# Tuning a nanobody against a Sulfolobaceae nucleotidyl transferase domain

Our target was a polymerase nucleotidyl transferase domain-containing protein from Sulfolobaceae.

Target sequence: MGKGKSAIESQIRMLKLAKEIVEEVASSFPNLEEVYIFGSRARGDYLDTSDIDILFVFKGIKEMNVFDRMYMVSRFIRGNVDYIVLDEGEKDRVKDKVLFWKREKGFVLL

Starting nanobody, numbered sequentially along the chain: EVQLLESGGGEVQPGGSLRLSCAASGFTLSRDPMSWYRQAPGKQREWVSIITHRGYTVYAESVKGRFTISRDNAKNTLYLQMSSLRAEDTAVYYCARLPLGPGGPDDGEDFAYWGQGTLVTVKP

Co-folded model of the target and the binder:
Amino acid sequence: MGKGKSAIESQIRMLKLAKEIVEEVASSFPNLEEVYIFGSRARGDYLDTSDIDILFVFKGIKEMNVFDRMYMVSRFIRGNVDYIVLDEGEKDRVKDKVLFWKREKGFVLL
Amino acid sequence: EVQLLESGGGEVQPGGSLRLSCAASGFTLSRDPMSWYRQAPGKQREWVSIITHRGYTVYAESVKGRFTISRDNAKNTLYLQMSSLRAEDTAVYYCARLPLGPGGPDDGEDFAYWGQGTLVTVKP
């Protein structure tokens, strides 16, 4: 199935959800610096049932293990959303990503 | 009811290998991030590895390159393949589930589900 009308509507819905989640996390954590979309939606490899993949990049969390990082964000996560949480020095561990939000600039046009 | 049951632990010589299993019931394992932790005697619980819903894996630096986290969705089972084992890997190993959303662990309740653990002993 290619990118038809249903796929476009699903993308819009998922990006709107991602925006809401990011606003909530950014409001709760002053050290959230950047948020990226990655995986299938960043590459355009989309299916109706695919999750949206969100990378949260924080300042100053290098010493936190990954589970605790995800735990602090977990209550904001809902819907078909997968995510990881990295320190700003670690963000290049995820390659196929597109900037979605940045502190001081807000949301970036996709 | 949500339950996690670890197995596969045992005694092993340094440099040896073990595969741990975590059988999940009461939820679909593939929808939540799943993690392994370990706790050595007299030490704090230490995170080991996590696998996300879409299969992204991350490892603690101390185990990177030696341990592999995976899952079998048909069996609703999480695995930890351990190799090149060292004495400092001796610990009780636990699998853990990270429930998501407002009813999850941040809703003032401890919903991080832990099994009873499985003991791994790497002989000196």

Every structure and every effect on binding here came from a computer prediction, not a measurement.

## 1. L98T

We began in the binder's CDR3, where L98 rested against target helix residues F67, M70, Y71 and S74. The substitution L98T was expected to hurt binding. No reliable pose emerged, so we can only infer that the shorter, more polar threonine covered this largely hydrophobic patch poorly. The starting design remained the parent, our best so far.

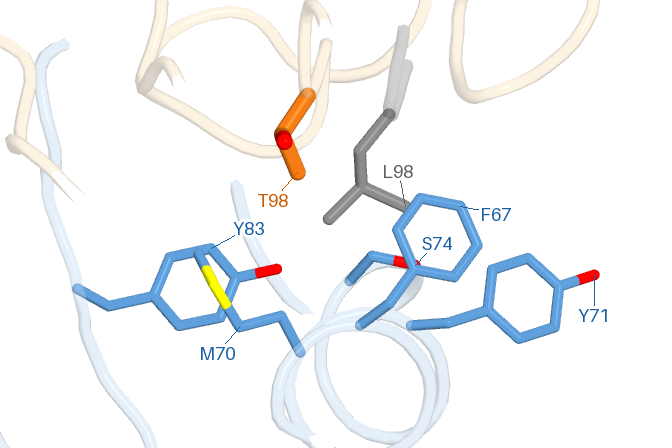
L98T beside target F67, M70, Y71 and S74, with the old side chain gray, the new one orange and target residues blue. In every panel, a dashed line is a polar contact in that particular model; the discussion ignores those that don't recur across predictions.

## 2. L100V

Two residues along, L100V trimmed a binder leucine that touched target S74, I77 and Y83. This was expected to help greatly, and the candidate became the parent. Valine still reached I77 and Y83, while binder R31 picked up target N80 and binder L98 lost S74. A compact, branched side chain may have let the loop settle more comfortably.

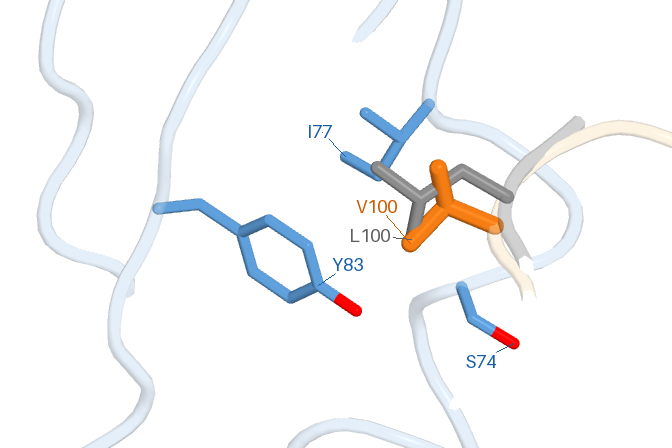
L100V with target S74, I77 and Y83.

## 3. R54H and V58Y

Next came a pair in CDR2, R54H and V58Y. Binder R54 had a salt bridge to target D53 and contacts with S40, D51 and D82, while binder V58 touched target V66.

Together they were expected to hurt badly, so the parent stayed. Histidine hydrogen-bonded to D53 and D82 but made no salt bridge, and tyrosine reached only V66. Losing positive charge beside three aspartates was a plausible cause, although the two effects could not be separated.

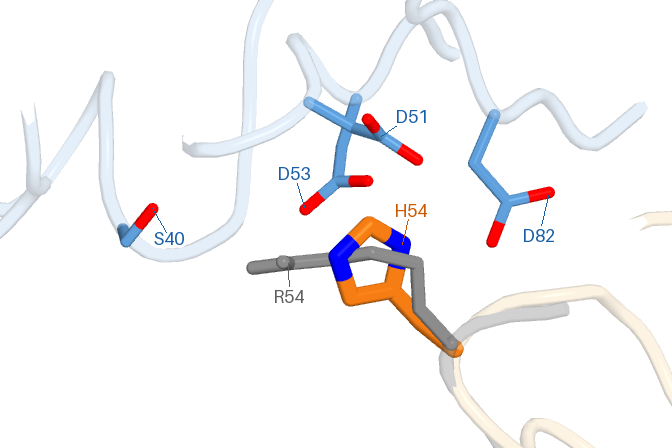
R54H among target S40, D51, D53 and D82.

## 4. Y113L

What about a residue with no lasting target contact? Y113L changed one in the binder's CDR3. It was expected to hurt and was dropped. Leucine made no stable contact either, but interactions shifted elsewhere, with binder R31 losing target D51 and N80. An indirect effect on loop shape was possible, though the contacts gave no clear explanation.

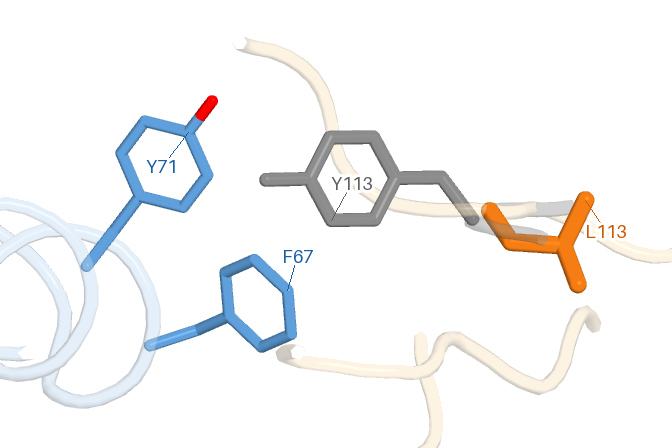
Y113L shown with target F67 and Y71.

## 5. H53M

Back in CDR2, H53M replaced a binder histidine that only grazed target D51 and D82. Here we had a substitution expected to help, and it was carried forward.

M53 lay against D82 and Y83 and made a backbone hydrogen bond to D82. Nearby, binder R54 gained a salt bridge to target D51 as binder R31 lost its own, and binder Y56 gained a hydrogen bond to target D53. Flexible methionine probably fitted along this target strand better than the ring had.

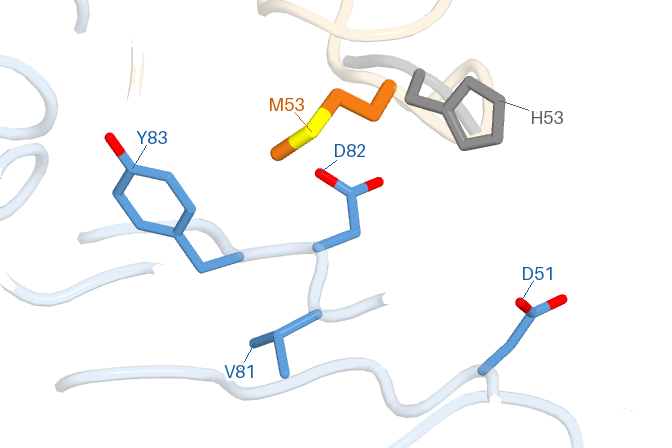
H53M alongside target D51, V81, D82 and Y83.

## 6. L98M

This candidate put methionine into CDR3 through L98M, where the parent's leucine contacted target F67, M70 and Y71. The change was expected to hurt severely, and leucine stayed. Methionine touched the same three residues, so the contacts did not explain the loss. With threonine also disfavored, the site seemed to prefer leucine's particular shape.

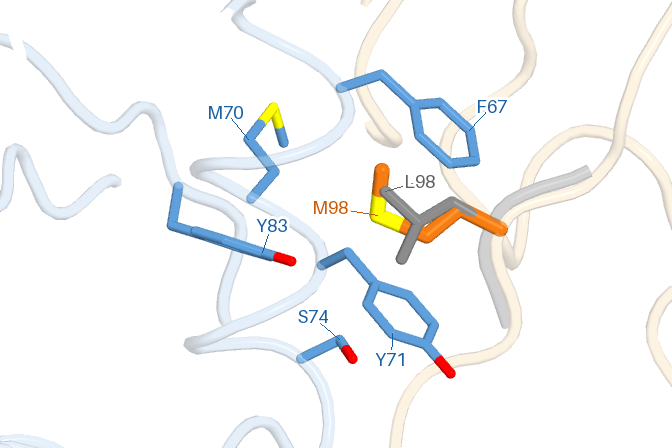
L98M facing target F67, M70 and Y71.

## 7. Y56R

Binder Y56, in CDR2, leaned on target F38, D53 and I84 and hydrogen-bonded to D53. Y56R exchanged its ring for a positive charge. That trade was expected to hurt, and the parent was kept.

Arginine retained F38 and formed salt bridges with target D53 and D82, but lost I84, while binder I50 lost target V66. The new charge pairs apparently could not make up for tyrosine's aromatic packing.

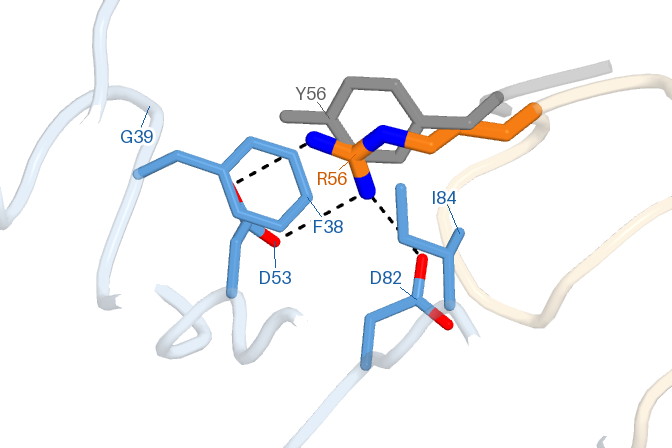
Y56R near target F38, D53, D82 and I84.

## 8. T52K

Also in CDR2, binder T52 touched target M70 and hydrogen-bonded to D82. With T52K, the candidate was expected to suffer badly and was set aside. The complex could not be modelled with confidence, leaving no new contacts to read. Perhaps a long, charged lysine did not fit where threonine had, even with an aspartate nearby.

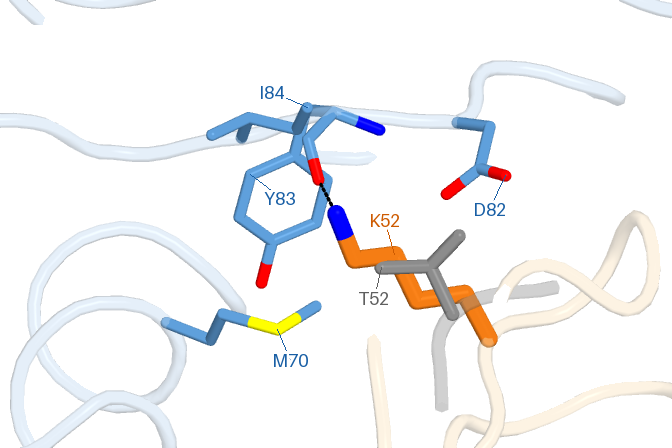
T52K with target M70, D82, Y83 and I84.

## 9. V100G

V100G removed the CDR3 side chain that met target I77 and Y83. Its removal was expected to hurt a great deal, so valine remained. Glycine merely brushed target S74, and over in CDR2, binder M53 lost Y83 and binder Y56 lost target D53. Shrinking this position had a limit, probably because glycine offered little to pack with and loosened the loop.

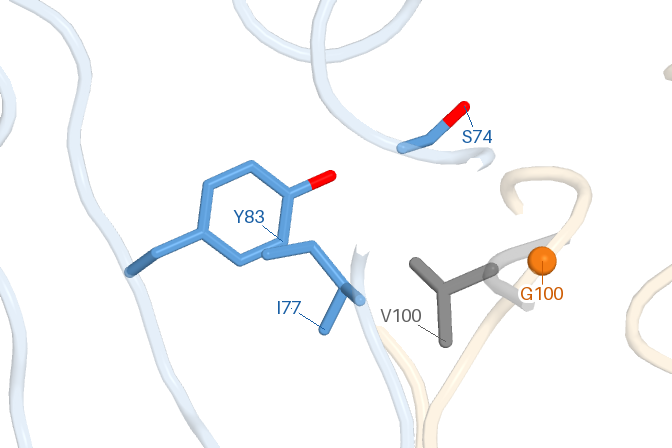
V100G beside target S74, I77 and Y83.

## 10. V58W and G104V

Now two binder loops changed at once. V58W enlarged a CDR2 residue that touched only target V66, and G104V added a side chain at a CDR3 position with no persistent contact. The pair was expected to help and gave us a new parent.

Tryptophan spread across target V66, I84, L86, R93 and V94, while V104 met target Y71 and R75. CDR3 also adjusted, with P99 gaining a backbone hydrogen bond to target S74 and V100 losing target I77. Burying more surface was the likely benefit, but neither substitution could be credited alone.

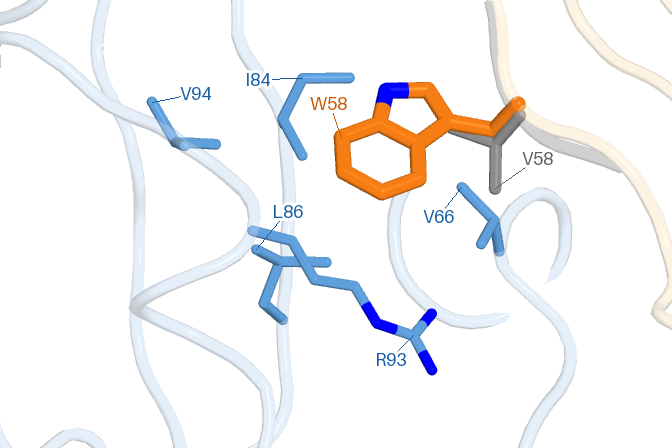
V58W with target V66, I84, L86, R93 and V94.

## 11. W58I and G101T

W58I replaced that broadly contacting tryptophan, and G101T replaced a CDR3 glycine whose backbone hydrogen-bonded to the backbone of target S74 and I77. This combination was expected to hurt heavily, and neither substitution was kept.

Isoleucine reached only target V66, and T101 held no steady contact. Glycine allows backbone angles that threonine resists, so a distorted loop, the smaller side chain at 58, or both could have been responsible.

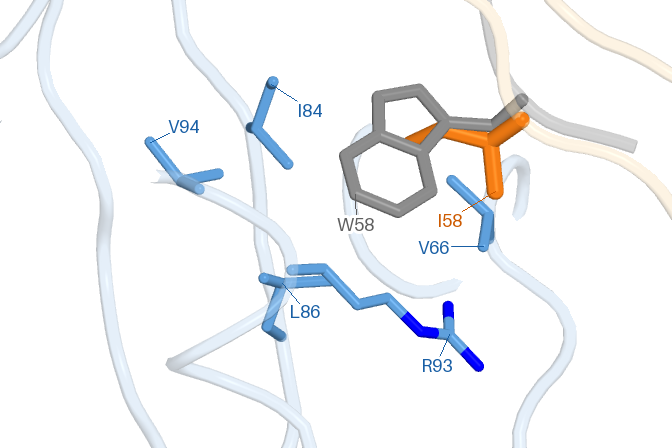
W58I shown with target V66, I84, L86, R93 and V94.

## 12. R54E

In this parent, binder R54 formed salt bridges with target D51 and D53, hydrogen-bonded to the backbone of I52 and contacted D82. R54E reversed its charge. The reversal was expected to hurt sharply, and arginine stayed. Glutamate kept a backbone hydrogen bond to D82 but placed a negative charge near all three aspartates, making repulsion the likely reason.

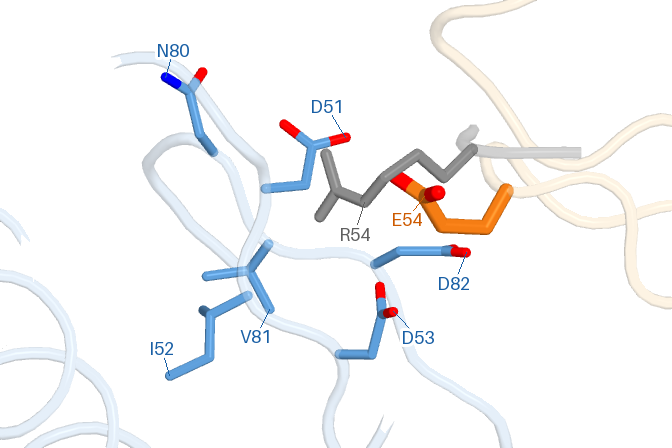
R54E among target D51, I52, D53 and D82.

## 13. V100T

We returned to binder V100, which by now rested on target S74. V100T swapped one methyl group for a hydroxyl. It was expected to make little difference, so the parent stood. Threonine touched target I77 instead, and binder T52 lost target I84. The two side chains shared a small, beta-branched shape, which seemed to matter more here than polarity.

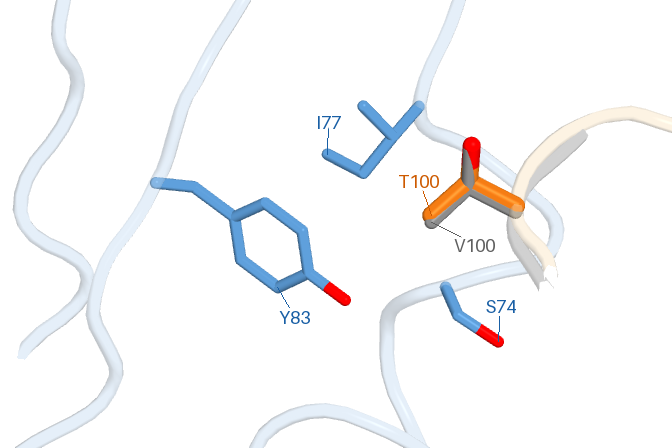
V100T near target S74, I77 and Y83.

## 14. E109M

Further along CDR3, E109M replaced a glutamate that engaged target Y71 through a backbone hydrogen bond. This substitution was expected neither to help nor to hurt appreciably, and it was not adopted. Methionine settled against target F67 and Y71, and binder G108 took over the hydrogen bond. However, binder A112 lost F67 and binder T52 lost target I84, so gains and losses may have cancelled.

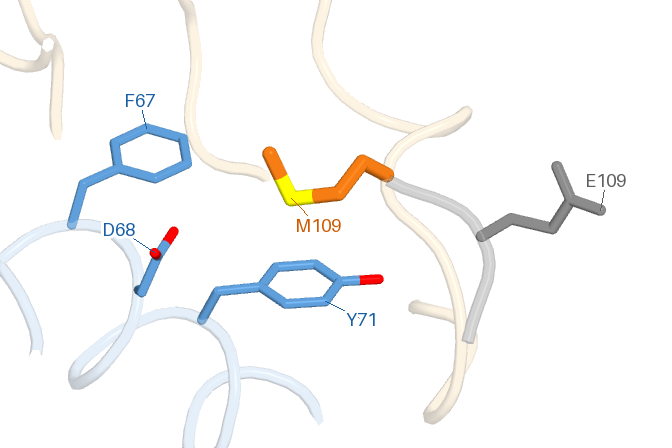
E109M with target F67, D68 and Y71, the old binder overlaid on the new pose.

## 15. R54Y

How would an aromatic ring fare in place of the binder arginine that paired with target D51 and D53? R54Y was expected to hurt substantially, leaving the parent in place.

Tyrosine held on to target D82 alone, and neighboring binder Y56 lost D53. A new salt bridge between binder D106 and target R75 evidently did not compensate. Like glutamate, tyrosine pointed to a need for positive charge at this position.

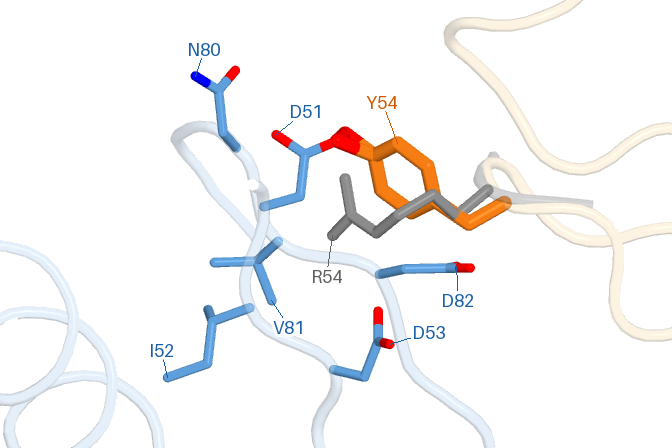
R54Y alongside target D51, I52, D53 and D82.

## 16. V100F

V100F placed a large ring where the binder's valine touched target S74. The added bulk was expected to hurt, and valine was retained. Phenylalanine reached both S74 and I77, yet CDR2 contacts were reshuffled, with binder T52, M53 and W58 losing target I84, Y83 and V94, respectively. Accommodating the ring may have nudged the binder into a less favorable position.

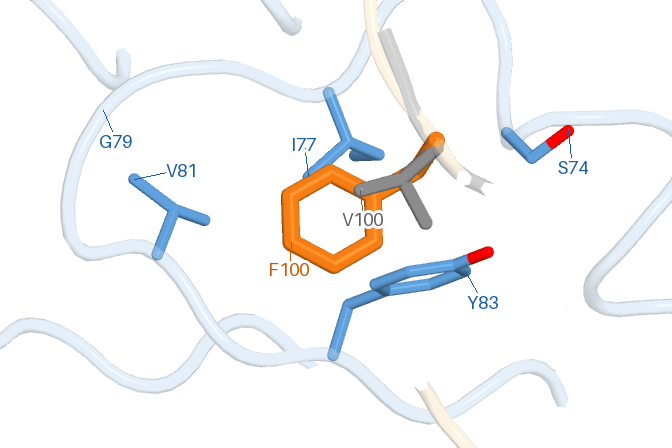
V100F with target S74, I77, V81 and Y83.

## What the predictions favored

The best design was candidate 10, carrying H53M, V58W, L100V and G104V. It was predicted to bind far better than the start, with a confidently modelled interface.

Final sequence: EVQLLESGGGEVQPGGSLRLSCAASGFTLSRDPMSWYRQAPGKQREWVSIITMRGYTWYAESVKGRFTISRDNAKNTLYLQMSSLRAEDTAVYYCARLPVGPGVPDDGEDFAYWGQGTLVTVKP

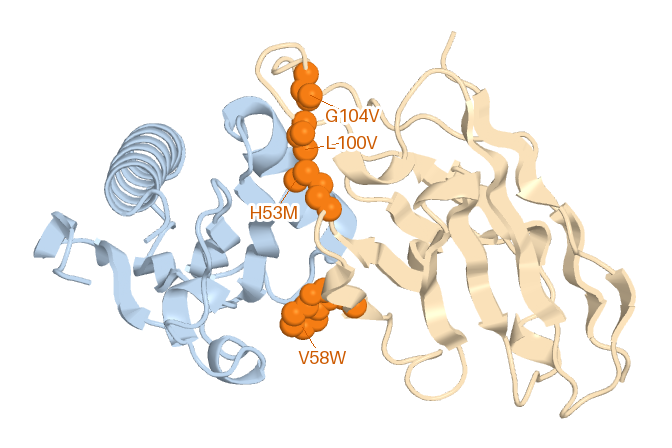
The whole final complex, with the target pale blue, the binder pale orange and side chains that differ from the start as orange spheres.

So what did this target want? At its acidic patch of D51, D53 and D82, the predictions favored arginine at binder position 54, flanked by a small hydrogen-bonding T52, a flexible M53 and an aromatic Y56. Along the target helix bearing V66, F67, M70 and Y71, they favored leucine at binder position 98. Binder P33, S35, Y37, W47 and I50 also covered that helix, though they were never varied.

Near target S74 and I77, the preference was for a small, beta-branched valine or threonine at binder position 100, beside the backbone hydrogen bonds of G101. A broad tryptophan at 58 and a valine at 104 extended the interface and were favored as a pair.

The predictions argued against replacing binder R54 or L98, making position 100 bulky or bare, and putting lysine at 52 or arginine at 56 simply because acids lay nearby. They also favored keeping Y113 over leucine, even though it had no steady hold on the target.